Client: The target is a DUF2460 domain-containing protein from Negativicutes: MAIGFHEVQFPVDISYASTGGPCYSTDITIMKNGTEQRNINFTYPRCKYNAALGVKTEVQMAEVIRFFHARKGRGFGFRYKDWTDYQLTHELIALGDGQKNKFQIIKTYTSGGFSTVREIKKPVSGTLTVFLDSTPETGWICDYTTGVITFTTPPESGKGIYCTGEFDVPVRFDTDEMNISMMEGDFFNWTSIPLVELRGSGI

The starting minibinder is: SNEEEEKELERKMKELNELSNELIEELVKELLPEDASEKEKEKFRDDSLHVLRVAALTMGIPNTDPKEIAKVAKNFIKRKFRESR

The predicted pose of the binder on its target:
Amino acid sequence: MAIGFHEVQFPVDISYASTGGPCYSTDITIMKNGTEQRNINFTYPRCKYNAALGVKTEVQMAEVIRFFHARKGRGFGFRYKDWTDYQLTHELIALGDGQKNKFQIIKTYTSGGFSTVREIKKPVSGTLTVFLDSTPETGWICDYTTGVITFTTPPESGKGIYCTGEFDVPVRFDTDEMNISMMEGDFFNWTSIPLVELRGSGI
Amino acid sequence: SNEEEEKELERKMKELNELSNELIEELVKELLPEDASEKEKEKFRDDSLHVLRVAALTMGIPNTDPKEIAKVAKNFIKRKFRESR
Repeated sequence: MAIGFHEVQFPVDISYASTGGPCYSTDITIMKNGTEQRNINFTYPRCKYNAALGVKTEVQMAEVIRFFHARKGRGFGFRYKDWTDYQLTHELIALGDGQKNKFQIIKTYTSGGFSTVREIKKPVSGTLTVFLDSTPETGWICDYTTGVITFTTPPESGKGIYCTGEFDVPVRFDTDEMNISMMEGDFFNWTSIPLVELRGSGI
Repeated sequence: SNEEEEKELERKMKELNELSNELIEELVKELLPEDASEKEKEKFRDDSLHVLRVAALTMGIPNTDPKEIAKVAKNFIKRKFRESR
């Protein structure tokens, strides 16, 4: 087994003050005729974060150290709240066809006639409201570890399936080492606490 | 998986993109007043594109004719527009 996942939350007060966001990978090639070719290596963004700035107190430092040990460095994934992008607001996630009853929660980012779709794999239990068009529904369940909603009755053809709620980003530490300097009168000096978004079916 | 399947998927994606652009401009002309602001038009285009992407994902491009995806999206967009006045 390559990567495991623990359904636990990175301390949200620490993630609140942390930095990071979407990351892409693009290869740029300059051709012999001087023109540029760009190759985008990711279909979906892979978010990266640095939690070092979020660690302000001795208590928070102890929390991160315990958290790091429990995940064995890069060994296990966990939930991370990205306070800059953690909400679905009546987000259209699918259309009903009267037959299909399982739907992956997604978020769509649109700008200037272009869009990117992101699968939402770690919605937050207790925060979701699901709608058929404008009507809240109660005949559904969600697997909060995968982000798949299952309806008791397949939504009718032509109905929009909408979702409101919160989600976490599945991440792992992007290091097996924590470098902490014990300073005079100041117990912490962190250069980086790197986190990287996980992809694939093993989360 | 094979080269021919990849080429057919790419053809369907291209066709859907063309149909989407045509549909969106058709609906702007049909549904929005001629004096609608550019901001209103842009929002309608973005909302319509959102529906088209969701319809494509829901129905599955490899297994569905792009024309049928566009038709489903068109009907949904027009219904939502009428409901919003």

Consultant: All structures and binding outcomes here are predictions, not measurements.

Client: What does Arg53Ala do, in the binder's second helix?

Consultant: It is predicted to bind more tightly and becomes the reference. Arginine hydrogen-bonds to the target's Ser115, whereas alanine only grazes Thr108, Ser115 and Val117. Arginine's bulk or positive charge may cost more against these strands than its bond returns.

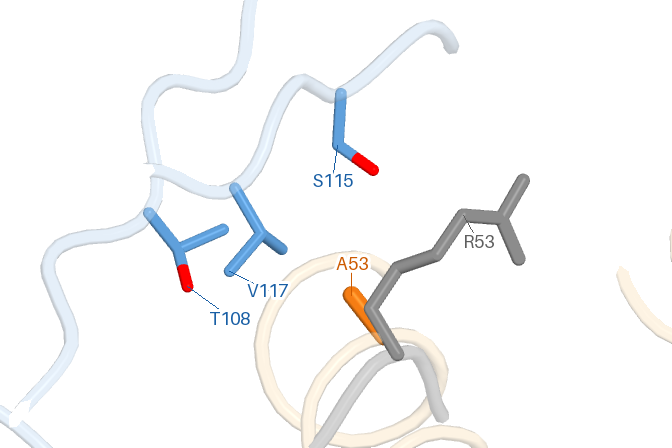
Arg53Ala, with the old side chain gray, the new one orange, and target Thr108, Ser115 and Val117 blue. Only one of the repeated predictions is pictured each time, with dashes for its possible hydrogen bonds; the text goes by what most predictions agree on, which may be fewer bonds.

Client: Keeping Ala53, what about Asp46Pro with Val51Ile in that helix?

Consultant: The modelled interface deteriorates sharply. In the reference, Asp46 rests on target Thr110 and Val51 on target Leu92, but the variant cannot be placed reliably. Proline may disrupt the helix, though the trial does not separate the changes.

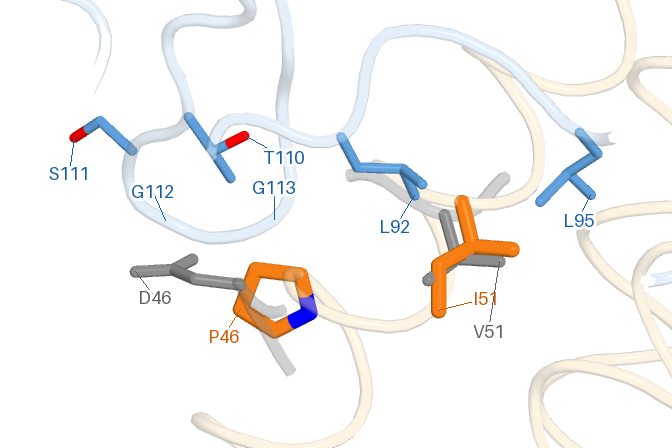
Asp46Pro and Val51Ile, with target Leu92, Leu95 and Thr110 to Gly113.

Client: And Asp46Glu with Arg79Leu, in the third helix?

Consultant: Predicted binding is weaker. Glu46 scarcely reaches target Thr110. Leu79 lies against target Gly158 but cannot make arginine's hydrogen bond to that backbone or its salt bridge to target Asp133. Either change could be responsible.

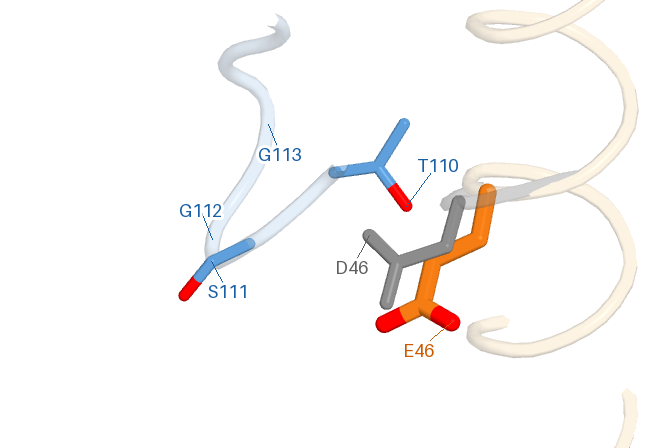
Asp46Glu, with target Thr110, Ser111, Gly112 and Gly113.

Client: How do Val72Trp and Lys80His fare, both in the third helix?

Consultant: This pair is predicted to bind more weakly. Tryptophan covers target Leu95 and Gly158, where valine only brushes Leu95. However, His80 makes a hydrogen bond to target Asp133 in place of a salt bridge, and binder Arg79 loses its bridge too. Losing both may outweigh the added packing.

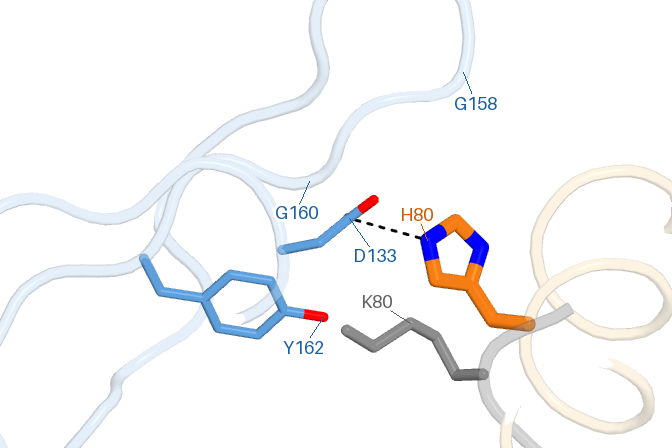
Lys80His, with target Asp133, Gly158, Gly160 and Tyr162.

Client: What about Thr58Tyr in the second helix with Phe76Trp in the third?

Consultant: Expected binding is much weaker, with no dependable bound arrangement. In the reference, Thr58 touches target Leu95 and hydrogen-bonds to its backbone, while Phe76 sits against target Leu92, Leu95 and Gly160. One or both larger rings may not fit.

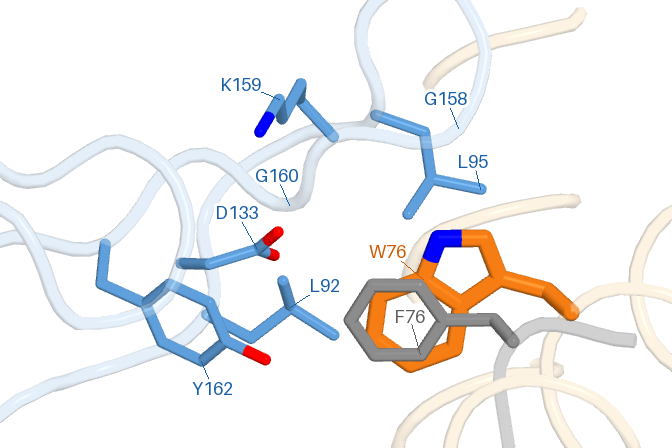
Phe76Trp, with target residues including Leu92, Leu95 and Gly160.

Client: What does Asp46Asn do alone?

Consultant: Predicted binding is essentially unchanged, so the reference stays. Asparagine has nearly aspartate's shape and still meets target Thr110, suggesting that the negative charge is dispensable.

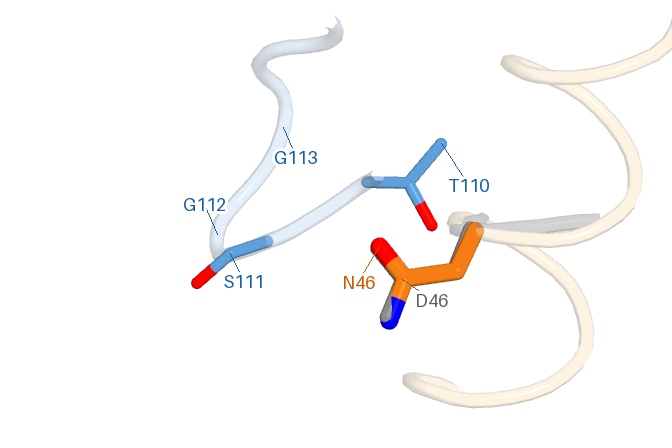
Asp46Asn, with target Thr110 to Gly113.

Client: And Lys67Glu, in the third helix?

Consultant: The modelled interface holds steady. Neither residue makes lasting contact with the target, which probably explains why reversing the charge matters little.

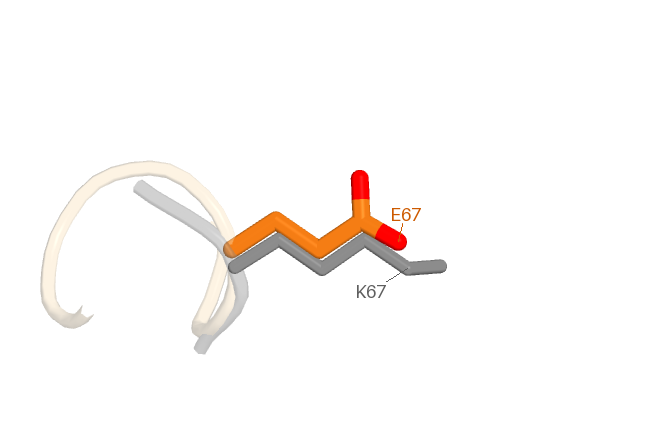
Lys67Glu, with no target residue near enough to draw.

Client: What about Asn17Lys, in the first helix?

Consultant: It is predicted to bind about as tightly as the reference. Neither side chain engages the target consistently here, so the added charge seems to find no partner.

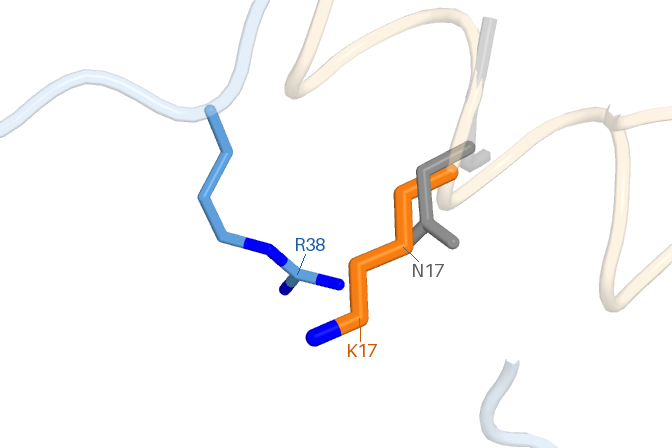
Asn17Lys, with target Arg38.

Client: Suppose Asn2Asp, in the binder's opening loop, comes with Val51Thr?

Consultant: Expected binding stays level. Position 2 has no persistent target contact either way. Threonine swaps one of valine's methyls for a hydroxyl and only skims target Leu92, while binder Met13 and Asn17 gain contacts with target Phe42 and Asn39, perhaps compensating.

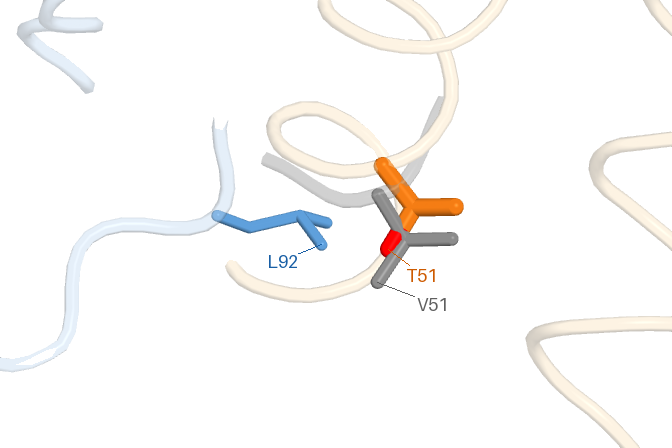
Val51Thr, with target Leu92.

Client: How about Asp46Thr?

Consultant: The modelled interface deteriorates greatly. Threonine still rests on target Thr110, and only the packing of binder His50 against target Leu92 disappears, so the contacts do not explain such a drop. Since asparagine is tolerated, branching next to the backbone may be the difficulty.

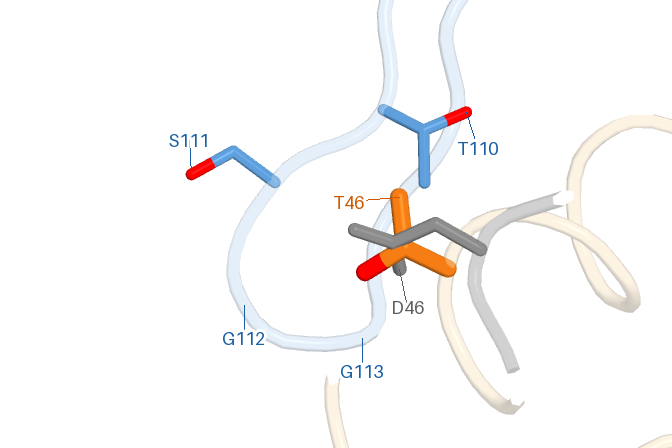
Asp46Thr, with target Thr110 to Gly113.

Client: What happens with Val51Trp and Thr58Ile?

Consultant: Predicted binding is comparable, although the binder sits differently. Trp51 touches target Leu92, as valine does. Ile58 lacks the hydroxyl that bonds to the target's Leu95 backbone and instead meets its nonpolar Leu92, Ala94 and Ile106. Neither change is kept.

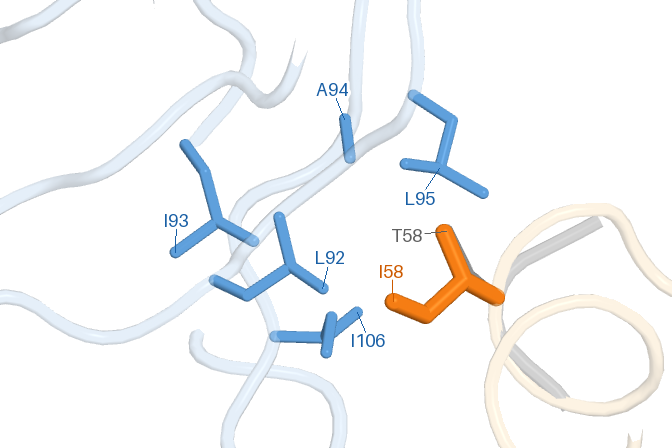
Thr58Ile, with the old binder overlaid on the new pose, and target Leu92 to Leu95 and Ile106.

Client: And Val51Thr by itself?

Consultant: There is no appreciable change in modelled binding. Contact with target Leu92 again thins, and binder His50 loses hydrogen bonds to the target's Leu92 backbone and Thr108. The same first-helix contacts appear as with Asn2Asp present, so they do not need that change.

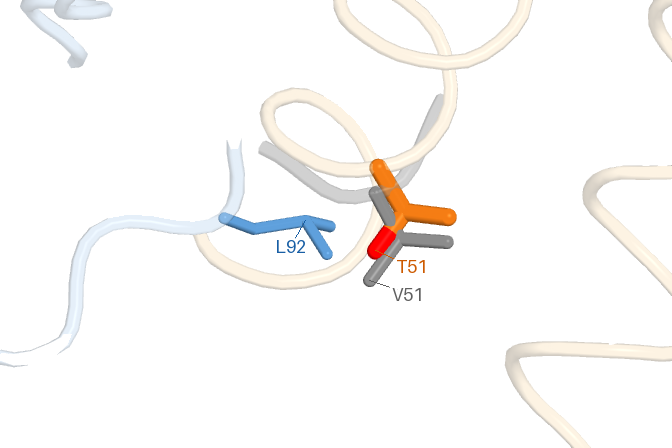
Val51Thr, shown beside target Leu92.

Client: What does Ala53Asp do?

Consultant: Expected binding is similar, and alanine stays. Aspartate turns glancing contacts into a hydrogen bond with target Ser115 and packing against Val117. Restoring that bond brings no net gain, which fits the idea that arginine's length or charge is the liability.

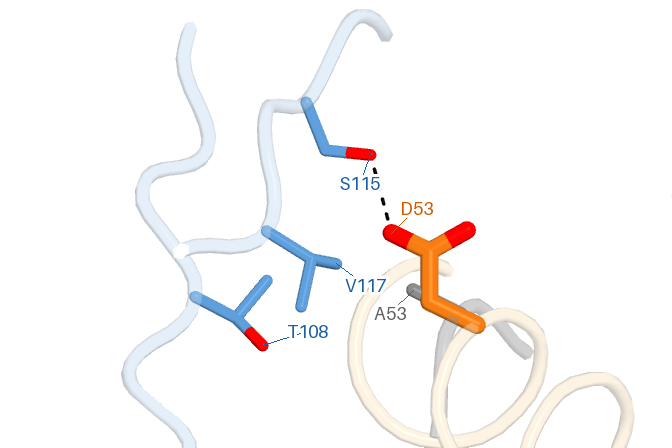
Ala53Asp, with target Thr108, Ser115 and Val117.

Client: What about Leu49Lys, in the second helix?

Consultant: This variant is predicted to bind more weakly. Leucine spans the target's Thr110, Gly113, Phe114 and Ser115, while lysine retains only Gly113. A flexible, charged side chain probably covers this patch less well than a compact hydrophobic one.

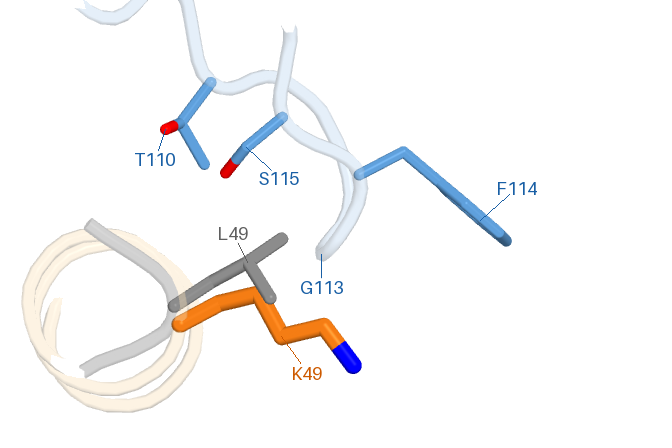
Leu49Lys, with target Thr110, Gly113, Phe114 and Ser115.

Client: And Lys80Tyr?

Consultant: Predicted binding hardly moves. The salt bridge to target Asp133 goes, and tyrosine merely brushes target Tyr162. That bridge appears expendable, although new first-helix contacts with target Arg38, Ile40 and Phe42 could mask a cost.

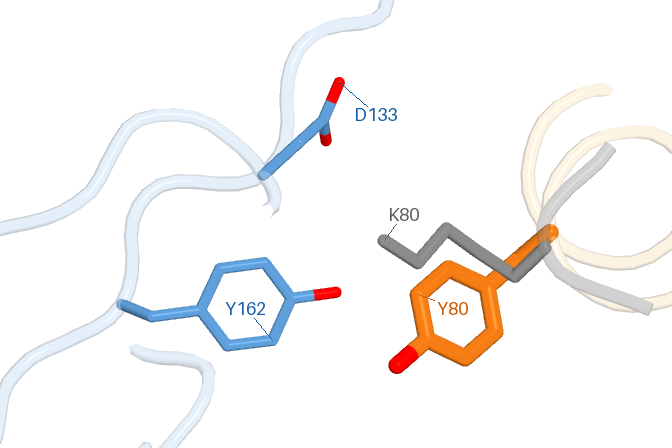
Lys80Tyr, with target Asp133 and Tyr162.

Client: How does Phe76Met fare?

Consultant: It is predicted to bind far more weakly. Methionine keeps target Leu92 and Leu95 but misses Gly160. Binder Lys80 also loses its bridge to target Asp133, and binder Glu83 comes near that like charge. The flat, rigid ring may be what seats the third helix.

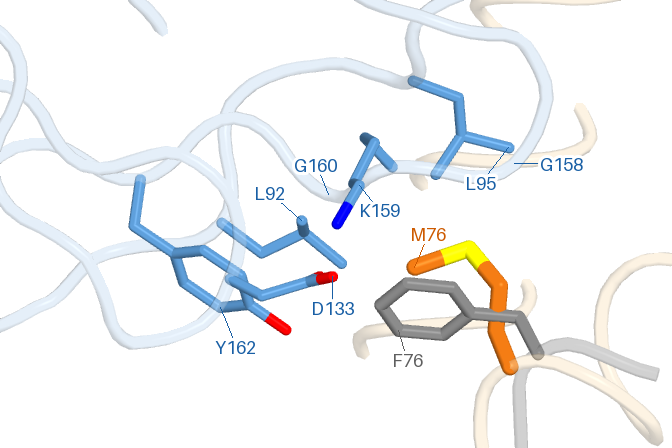
Phe76Met, with target residues including Leu92, Leu95, Asp133 and Gly160.

Client: What about Leu57Tyr with Thr58Lys, in the second helix?

Consultant: The modelled interface improves, and both changes enter the reference. Where leucine meets only target Val117, tyrosine adds Phe42 and Ile106 and hydrogen-bonds to Glu119. Lys58 gives up target Leu95 to lie along Ala94 and Phe103 and bond to the Gln104 backbone. The binder's first helix gains contacts too, while its His50 loses some. Broader coverage plausibly helps, but neither change can take sole credit.

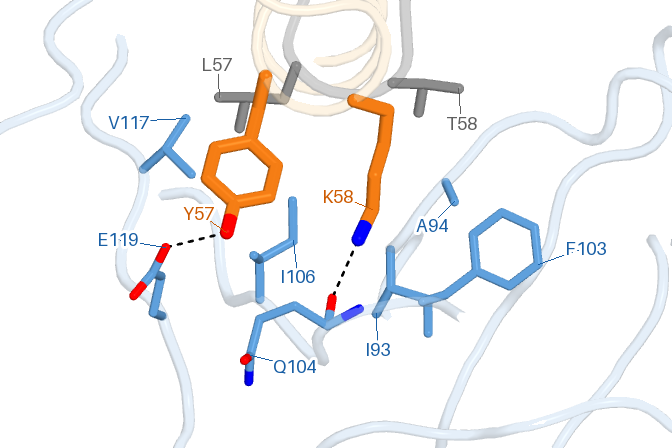
Leu57Tyr and Thr58Lys, with target residues including Ala94, Phe103, Gln104, Ile106, Val117 and Glu119.

Client: From there, what does Tyr57His do?

Consultant: Expected binding is much the same, so tyrosine remains. Histidine keeps the target's Phe42, Ile106 and Val117 and the Glu119 hydrogen bond, and adds Gln104. Either polar ring seems to serve.

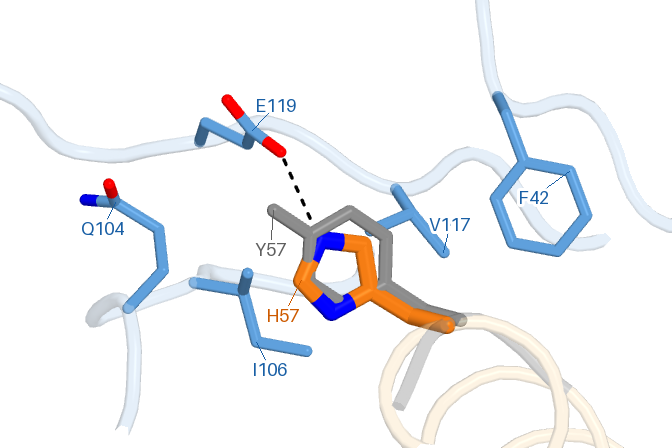
Tyr57His, with target Phe42, Gln104, Ile106, Val117 and Glu119.

Client: Which design comes out best overall?

Consultant: The one carrying Arg53Ala, Leu57Tyr and Thr58Lys, which is predicted to bind far more tightly than the start: SNEEEEKELERKMKELNELSNELIEELVKELLPEDASEKEKEKFRDDSLHVLAVAAYKMGIPNTDPKEIAKVAKNFIKRKFRESR

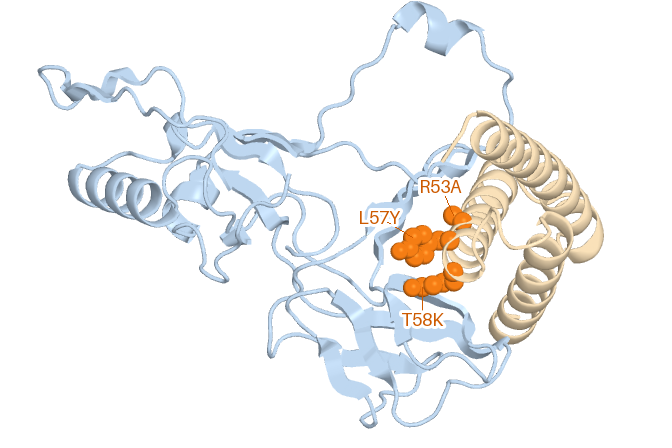
The whole final complex, with the target pale blue, the binder pale orange and side chains that differ from the start as orange spheres.

Client: So what does this target want from a binder?

Consultant: The predictions favor a second helix laid across the target's strands, with hydrophobic leucine at 49 and a short side chain at 53. They also favor a hydrogen-bonding ring at 57, reaching target Glu119, together with lysine at 58. On the third helix, they prefer phenylalanine at 76 against target Leu92, Leu95 and Gly160. Binder Arg79's bridge to target Asp133 may be worth keeping, though no trial isolates it.

Binder positions 2, 17, 67 and 80 tolerate at least one substitution, and 51 accepts threonine. At 46, the predictions favor aspartate or asparagine and argue against threonine and probably proline. They also discourage lysine at 49, arginine at 53, methionine at 76, and larger aromatic side chains at 58 and 76 together.